Mutational analysis of a nanobody designed against a bacterial acylphosphatase

The target was a bacterial acylphosphatase, with the sequence: MKGVHLRIGGKVQGVFFRAFTRDLANSLGICGFVQNEPDGSVTVEAEGPAERIQSFIEGLRTGPPRAKVMTFALEEQPEKGYVGFELRR

The starting nanobody, numbered sequentially along its chain, was: QVQLVESGGGLVQAGGSLRLSCAASGRTDSNIVSGWFRQAPGKEREFVAVVEKTGNMKDYAHSVKGRFTISRDNAKNTVYLQMNSLKPEDTAVYYCAVESDDGDGNGVDYWGQGTQVTVSS

Predicted starting complex, target first:
Amino acid sequence: MKGVHLRIGGKVQGVFFRAFTRDLANSLGICGFVQNEPDGSVTVEAEGPAERIQSFIEGLRTGPPRAKVMTFALEEQPEKGYVGFELRR
Amino acid sequence: QVQLVESGGGLVQAGGSLRLSCAASGRTDSNIVSGWFRQAPGKEREFVAVVEKTGNMKDYAHSVKGRFTISRDNAKNTVYLQMNSLKPEDTAVYYCAVESDDGDGNGVDYWGQGTQVTVSS
């Protein structure tokens, strides 16, 4: 199990980025959450098998069609024991 | 809360057209963006089209650009997907979706139950 914290910037709100993220996480068995931030960025925390997390990260760098991912900050973090994948805000 | 009901699906020959409707009810004033997604048998759900609340911003999946048009009728709280030049590859269950703010700063997704579109060759 590998845990990551992501902060994603660009044109990433109002483009169904959160729905895209949840669908991708569910397809890969990833647990965590996604939320919009007041500054227009999106925060994602995710945990799962290392290869699945790598696939998840690659998918988020692409994003849904209307998204323009301009910045992509990634930090490894300890597992937090998330159950399921939650859309927070 | 928002309830979404899709309609307009069905069986159509390749090259044909269909118009899907998504009627929204409930507290629709907090909606940010409305869109359509689809899921073909054995595939993951994929994005099709999106329109913002103002109607100013629309976008489409590459596979449907030039063939599908999203529009909205604010008086009826209804979003449409006009699907032209349909291909067998467009066969899927089509879902209407809304990304909304629940009033407390939390994001909420609402989804319809889906409507089947089948395109025969």
């Amino acid at each position: 199990m590998k845990g990551v914290h992501l902060r994603i910037g660009g044109k990433v709100q109002g483009v169904f980025f959160r729905a895209f993220t949840r669908d991708l996480a569910n397809s890969l068995g990833i647990c965590g959450f996604v939320q919009n931030e007041p500054d227009g960025s999106v925060t994602v925390e995710a945990e799962g098998p290392a290869e699945r997390i790598q696939s998840f990260i690659e998918g988020l760098r692409t994003g849904p069609p209307r998204a323009k991912v301009m910045t992509f900050a990634l930090e490894e973090q300890p597992e937090k024991g998330y159950v399921g994948f939650e859309l927070r805000r | 809360q928002v309830q979404l009901v899709e309609s307009g699906g069905g069986l159509v020959q390749a090259g044909g057209s269909l118009r899907l409707s998504c009627a929204a009810s409930g507290r629709t004033d907090s909606n940010i963006v409305s869109g359509w997604f689809r899921q073909a048998p054995g595939k993951e759900r994929e994005f099709v089209a999106v329109v913002e609340k103002t109607g100013n911003m629309k976008d489409y999946a590459h596979s449907v650009k030039g063939r599908f048009t999203i529009s909205r009728d604010n008086a009826k709280n209804t979003v449409y997907l006009q699907m032209n030049s349909l291909k067998p590859e467009d066969t899927a269950v089509y879902y209407c979706a809304v990304e909304s703010d629940d009033g407390d700063g939390n994001g909420v997704d609402y989804w319809g139950q889906g409507t089947q579109v089948t395109v025969s060759s």

None of the binders described here was made or assayed, and all structures and effects on binding are computed predictions.

The first trial combined G35I in CDR1 with M57W in CDR2, and the predicted effect was negative. Both mutations added hydrophobic bulk, but neither the starting design nor the variant could be placed reliably on the target, so no contacts explained the difference. The starting design remained the incumbent, the best design so far.

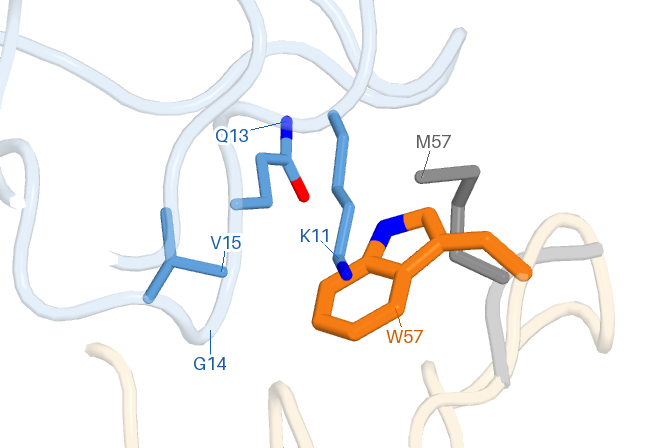
M57W near target Lys11 and Gln13 to Val15, with the old binder laid onto the new pose, the old side chain gray, the new one orange and target residues blue. Each close-up shows one of several predicted models, with close polar atoms joined by dashes; only those that persist from model to model count as bonds in the text.

D59E, in CDR2, gave a poorer predicted binder. It kept the negative charge and lengthened the side chain by one methylene group. The binding mode remained uncertain, leaving no structural explanation.

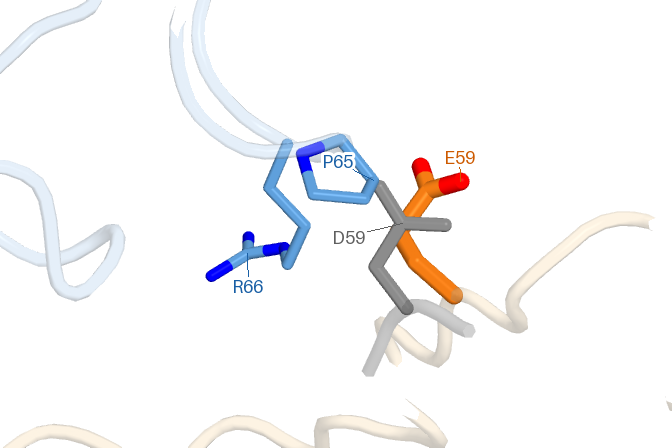
D59E beside target Pro65 and Arg66.

E52R in CDR2, together with V98A in CDR3, was inferior by the score. The pair reversed a charge and shortened a hydrophobic side chain, but again there was no dependable complex in which to examine either change.

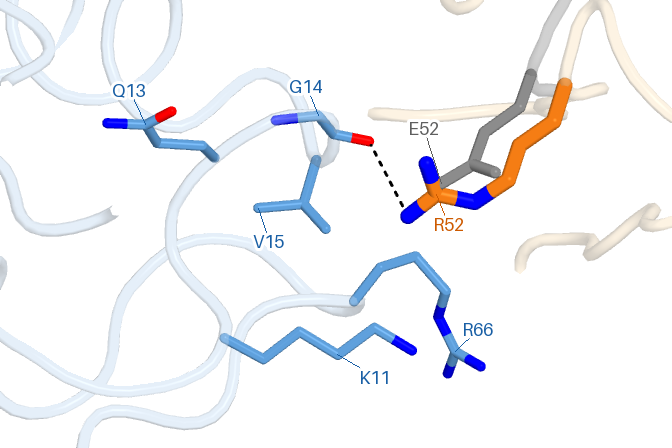
E52R with target Lys11, Gln13 to Val15 and Arg66.

G107I, in CDR3, was far more likely to bind, by the model, and became the incumbent. A well-defined complex now emerged, in which the binder's Ile107 formed a backbone hydrogen bond with Arg18, a helical residue of the target. Such a bond does not itself require an isoleucine side chain. Replacing flexible glycine with a branched residue may instead have restricted CDR3 to a suitable conformation while supplying nonpolar surface.

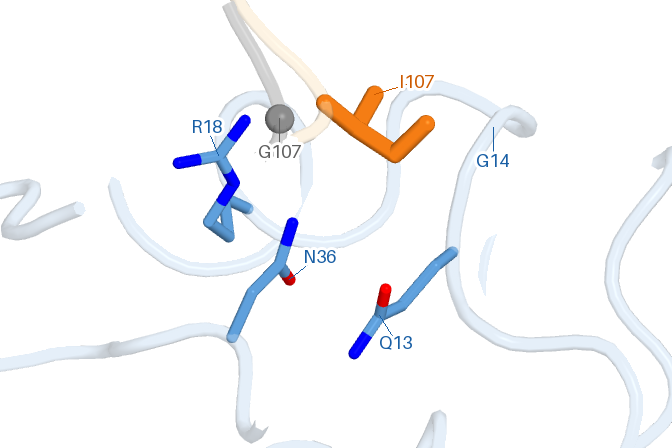
G107I with target Gln13, Gly14, Arg18 and Asn36, the old binder laid onto the new pose.

I32N, in CDR1, was predicted to be severely damaging. The binder's Ile32 had only grazed target Gly14, yet with asparagine the model no longer settled on a complex. So slight a contact hardly accounted for the loss, and the isoleucine may also have supported the shape of its own loop.

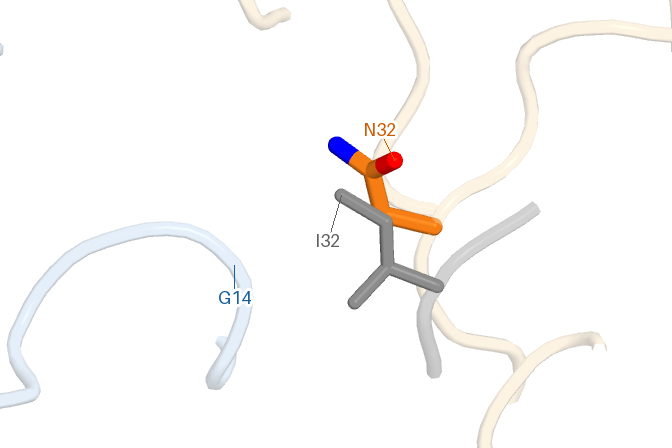
I32N beside target Gly14.

The next trial paired V33I in CDR1 with E52M, and the variant was far inferior by the score. In the incumbent, Val33 rested against target Phe16, while Glu52 formed salt bridges with Lys11 and Arg66 in the target's loops. The variant had no reliable binding mode. Methionine cannot pair with those positive charges, which made it a plausible cause, although the two mutations were not separated.

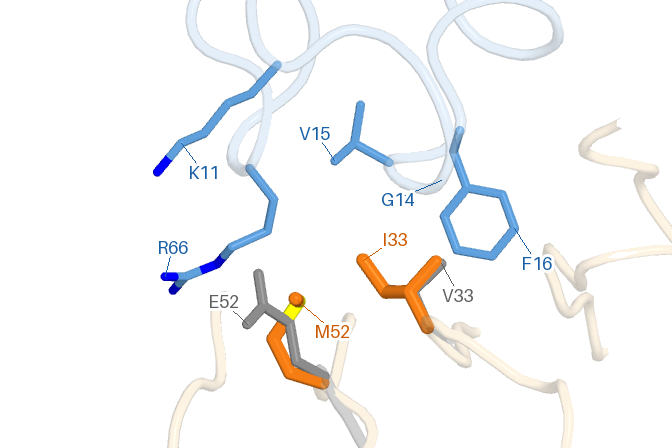
V33I and E52M with target Lys11, Gly14 to Phe16 and Arg66.

For V50G with E52S, both in CDR2, the predicted effect was strongly negative. The binder's Val50 had lain against target Phe16 and Arg66, and glycine left no side chain to fill that space. Serine was both uncharged and too short to replace the salt bridges of Glu52. Either loss could have explained why the complex became uncertain.

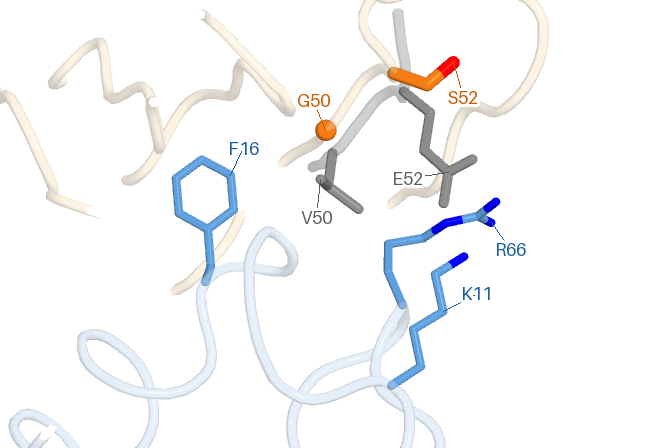
V50G and E52S with target Lys11, Phe16 and Arg66.

G35R produced a much poorer predicted binder. The binder's Gly35 had been in marginal contact with target Phe16, and no trustworthy placement survived the mutation. A long, charged side chain probably could not fit beside the aromatic ring, suggesting that glycine was useful for the room it left.

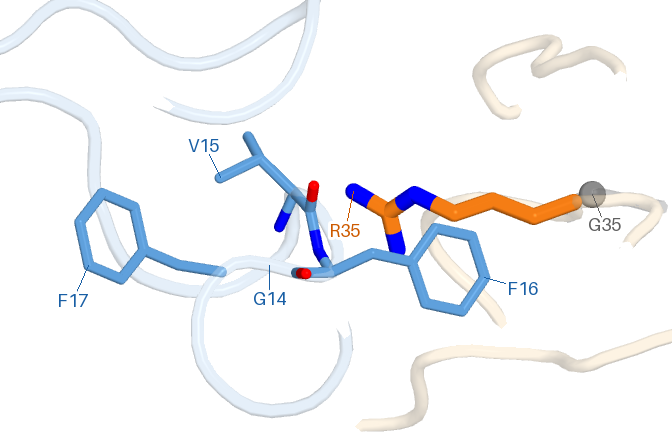
G35R with target Gly14 to Phe17, the variant laid onto the earlier design's pose.

I107A was less likely to bind, by the model. Alanine preserved the backbone hydrogen bond with target Arg18, but the interface changed elsewhere. The binder's Asn106 gained contact with target Arg89, whereas its Glu44 lost contact with Asn26, its Asp59 with Pro65, and its Glu99 no longer hydrogen-bonded to the Gly14 backbone. A small nonpolar residue thus sustained the complex, though the larger isoleucine appeared to seat it better.

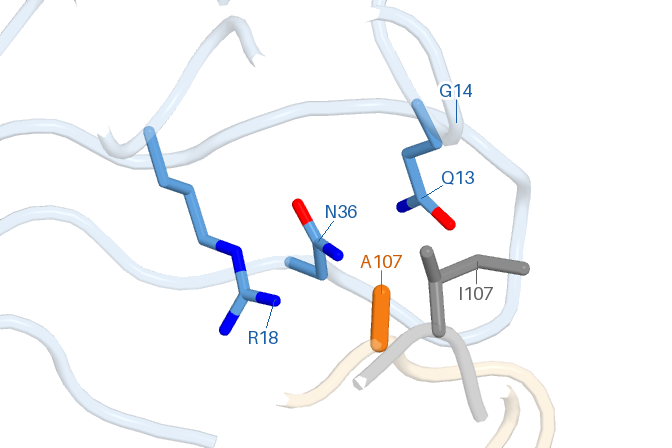
I107A with target Gln13, Gly14, Arg18 and Asn36.

E52W and I107E together were predicted to be highly damaging. Tryptophan removed the charge that had paired with target Lys11 and Arg66, and glutamate placed a charge at the position that bonded through the backbone to target Arg18. The binding mode became indeterminate, so any attraction between the new acid and that arginine was evidently insufficient to rescue the pair.

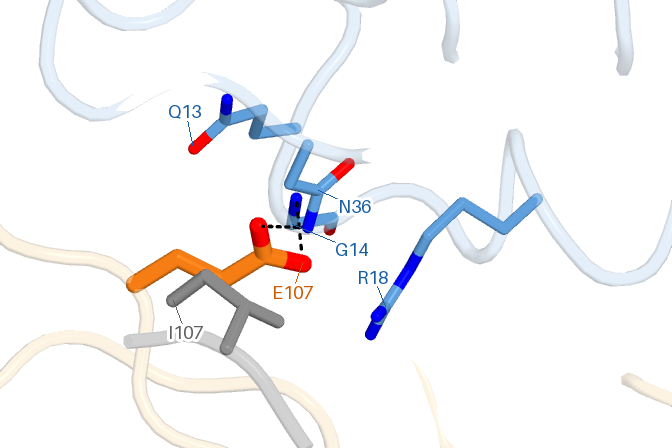
I107E with target Gln13, Gly14, Arg18 and Asn36.

Combining M57W with D102W in CDR3 gave a design far inferior by the score. The binder's Met57 had leaned on target Arg66, while Asp102 had no consistent partner on the target. Tryptophan can stack against arginine, but here no credible complex remained. Crowding at position 57 or a disturbed CDR3 could each have been responsible.

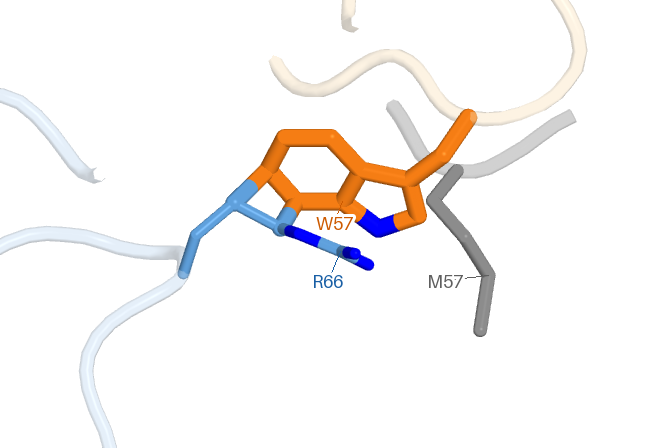
M57W beside target Arg66.

The predicted effect of E99D, in CDR3, was strongly negative. The binder's Glu99 had hydrogen-bonded to the backbone of target Gly14, Val15 and Phe16, lain against Gly14 and Phe16, and formed a salt bridge with Arg18. Consecutive backbone amides next to an arginine make a natural site for an anion. Aspartate kept the charge but lost the defined complex, suggesting that the carboxylate needed the full reach of glutamate to enter this site.

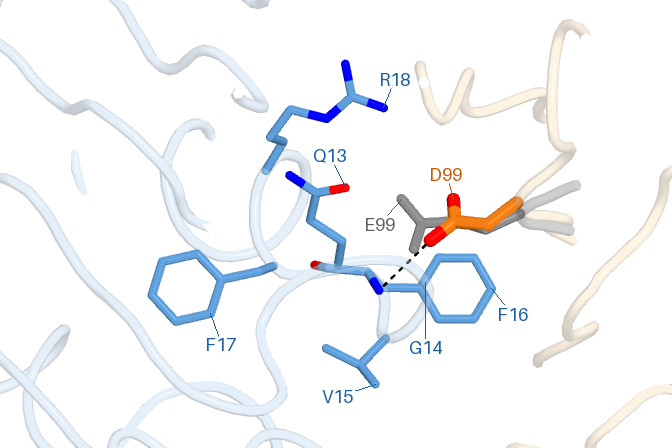
E99D with target Gln13 to Arg18.

V33A with D109T in CDR3 yielded a poorer predicted binder. Where Val33 had packed against target Phe16, alanine only brushed Gly14 and Phe16. Thr109 gained contact with Phe16, but exchanged the salt bridge between Asp109 and target Arg18 for a hydrogen bond. The complex persisted, and the decline could have reflected thinner packing, the lost charge pair, or both.

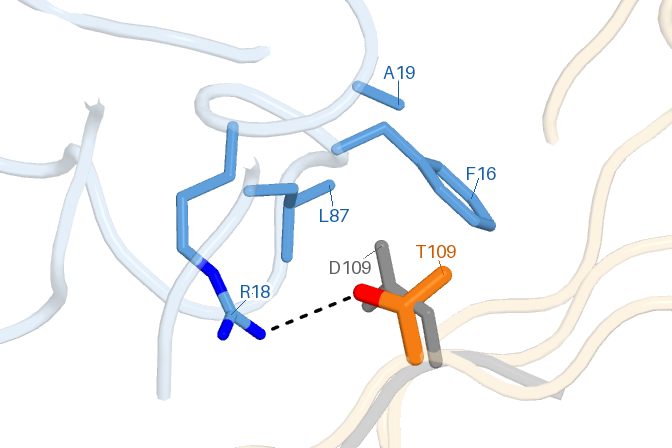
D109T with target Phe16, Arg18, Ala19 and Leu87.

I107Q was much less likely to bind, by the model. Glutamine could in principle have made the same backbone bond to target Arg18, yet the variant could not be positioned with confidence. Since alanine had retained a complex and glycine had not supported one, position 107 appeared to need a side chain, and preferably a nonpolar one.

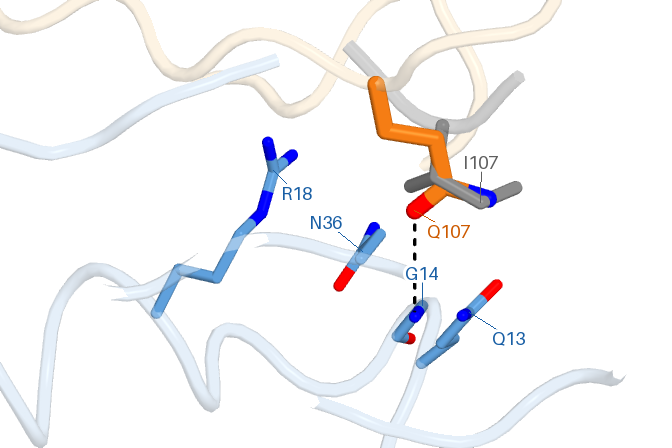
I107Q with target Gln13, Gly14, Arg18 and Asn36.

N56G, in CDR2, was predicted to be advantageous and was carried forward in the new incumbent. Neither asparagine nor glycine made lasting contact with the target, but the binder's Glu52 now packed against target Arg66 in addition to pairing with its charge. The benefit was presumably indirect, with glycine allowing the CDR2 turn to present Glu52 more favorably.

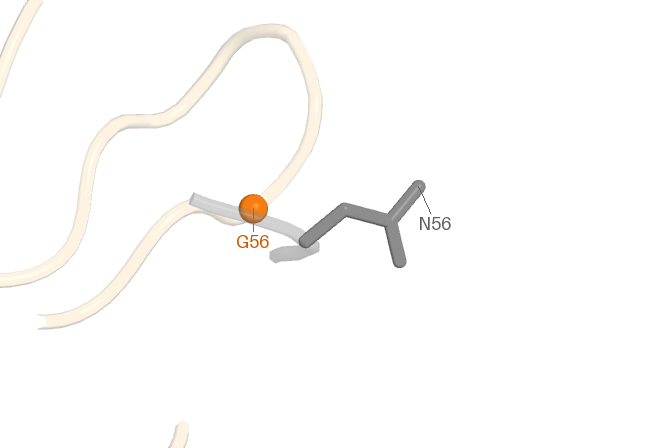
N56G, with no target residue close enough to be drawn.

V33I with M57G was superior by the score, and both mutations entered the incumbent. Val33 had by then contacted target Gly14 and Phe16, whereas the larger isoleucine lay against Val15, Phe16 and Arg66. Gly57 kept only a faint contact with Arg66 in place of the methionine's packing. Isoleucine may have filled the space between the target's loops while glycine relieved crowding, but neither was tried alone. The result also pointed to E52M as the likelier liability in the earlier pairing with V33I, albeit in a different background.

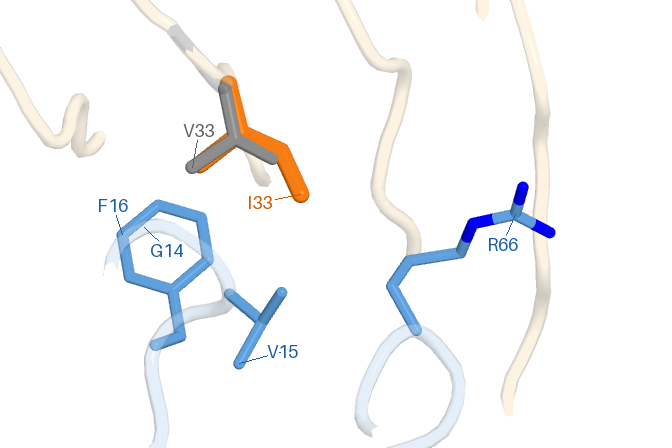
V33I with target Gly14 to Phe16 and Arg66.

K58T, in CDR2, was predicted to be tolerated, with essentially no change, and the incumbent was retained. Lysine and threonine alike only skimmed target Arg66. Removing a positive charge near an arginine might have been expected to help, but this side chain appeared too peripheral to matter.

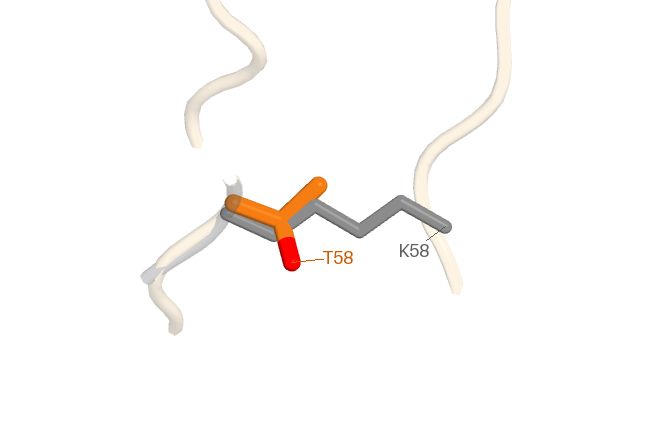
K58T, with no target residue close enough to be drawn.

E99T with D109Y made a far poorer predicted binder. Both acids had formed salt bridges with target Arg18, and Glu99 had also engaged the backbone from Gly14 to Phe16. With neutral residues in their places, no reliable complex was found. The shorter threonine could well have sufficed to cause this, given the result with E99D, but a contribution from the bulky tyrosine could not be excluded.

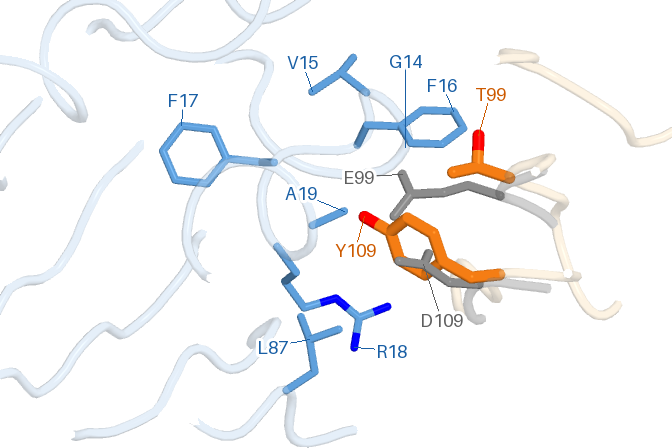
E99T and D109Y with target Gly14 to Ala19 and Leu87.

The best design overall carried V33I, N56G, M57G and G107I. It had a confidently modelled interface and was a far better predicted binder than the starting nanobody. Its sequence was: QVQLVESGGGLVQAGGSLRLSCAASGRTDSNIISGWFRQAPGKEREFVAVVEKTGGGKDYAHSVKGRFTISRDNAKNTVYLQMNSLKPEDTAVYYCAVESDDGDGNIVDYWGQGTQVTVSS

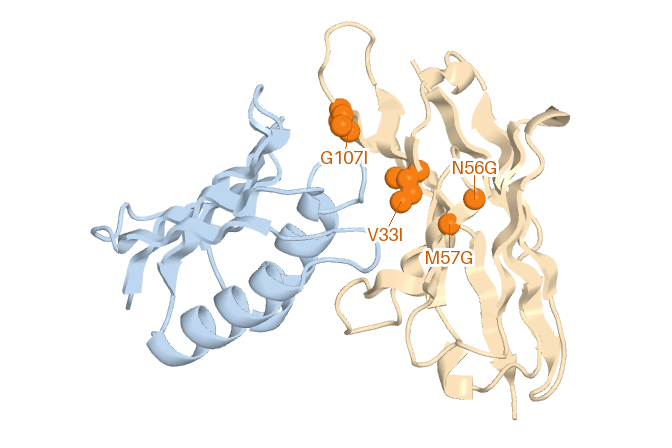
The whole final complex, with the target pale blue, the binder pale orange and the side chains that differ from the start as orange spheres.

Taken together, the predictions favored a binder that met the target's basic residues with acids. Glutamate at position 99 reached the target's Gly14 to Phe16 backbone and Arg18, supported by Asp109 at the same arginine. The binder's Glu52 paired with target Lys11 and Arg66, and its Asp59 also paired with Arg66. Nonpolar side chains completed the core: binder Ile33, Phe37, Val50 and Ala97 surrounded target Phe16, Ile32 lay against Gly14, and Ile107 covered Gln13 and Gly14. Framework residues, which were never varied, extended the interface, with Phe47 on target Pro65 and Glu44, Arg45 and Trp111 along the helix from Ala19 to Ser27.

The predictions also favored glycine at binder positions 35 and 56 and, in combination with Ile33, at 57. They disfavored shortening Glu99, introducing polar residues at 32 or 107 and adding bulk at 35, as well as every combination that removed the acid at 52 or 109 or placed tryptophan at 57.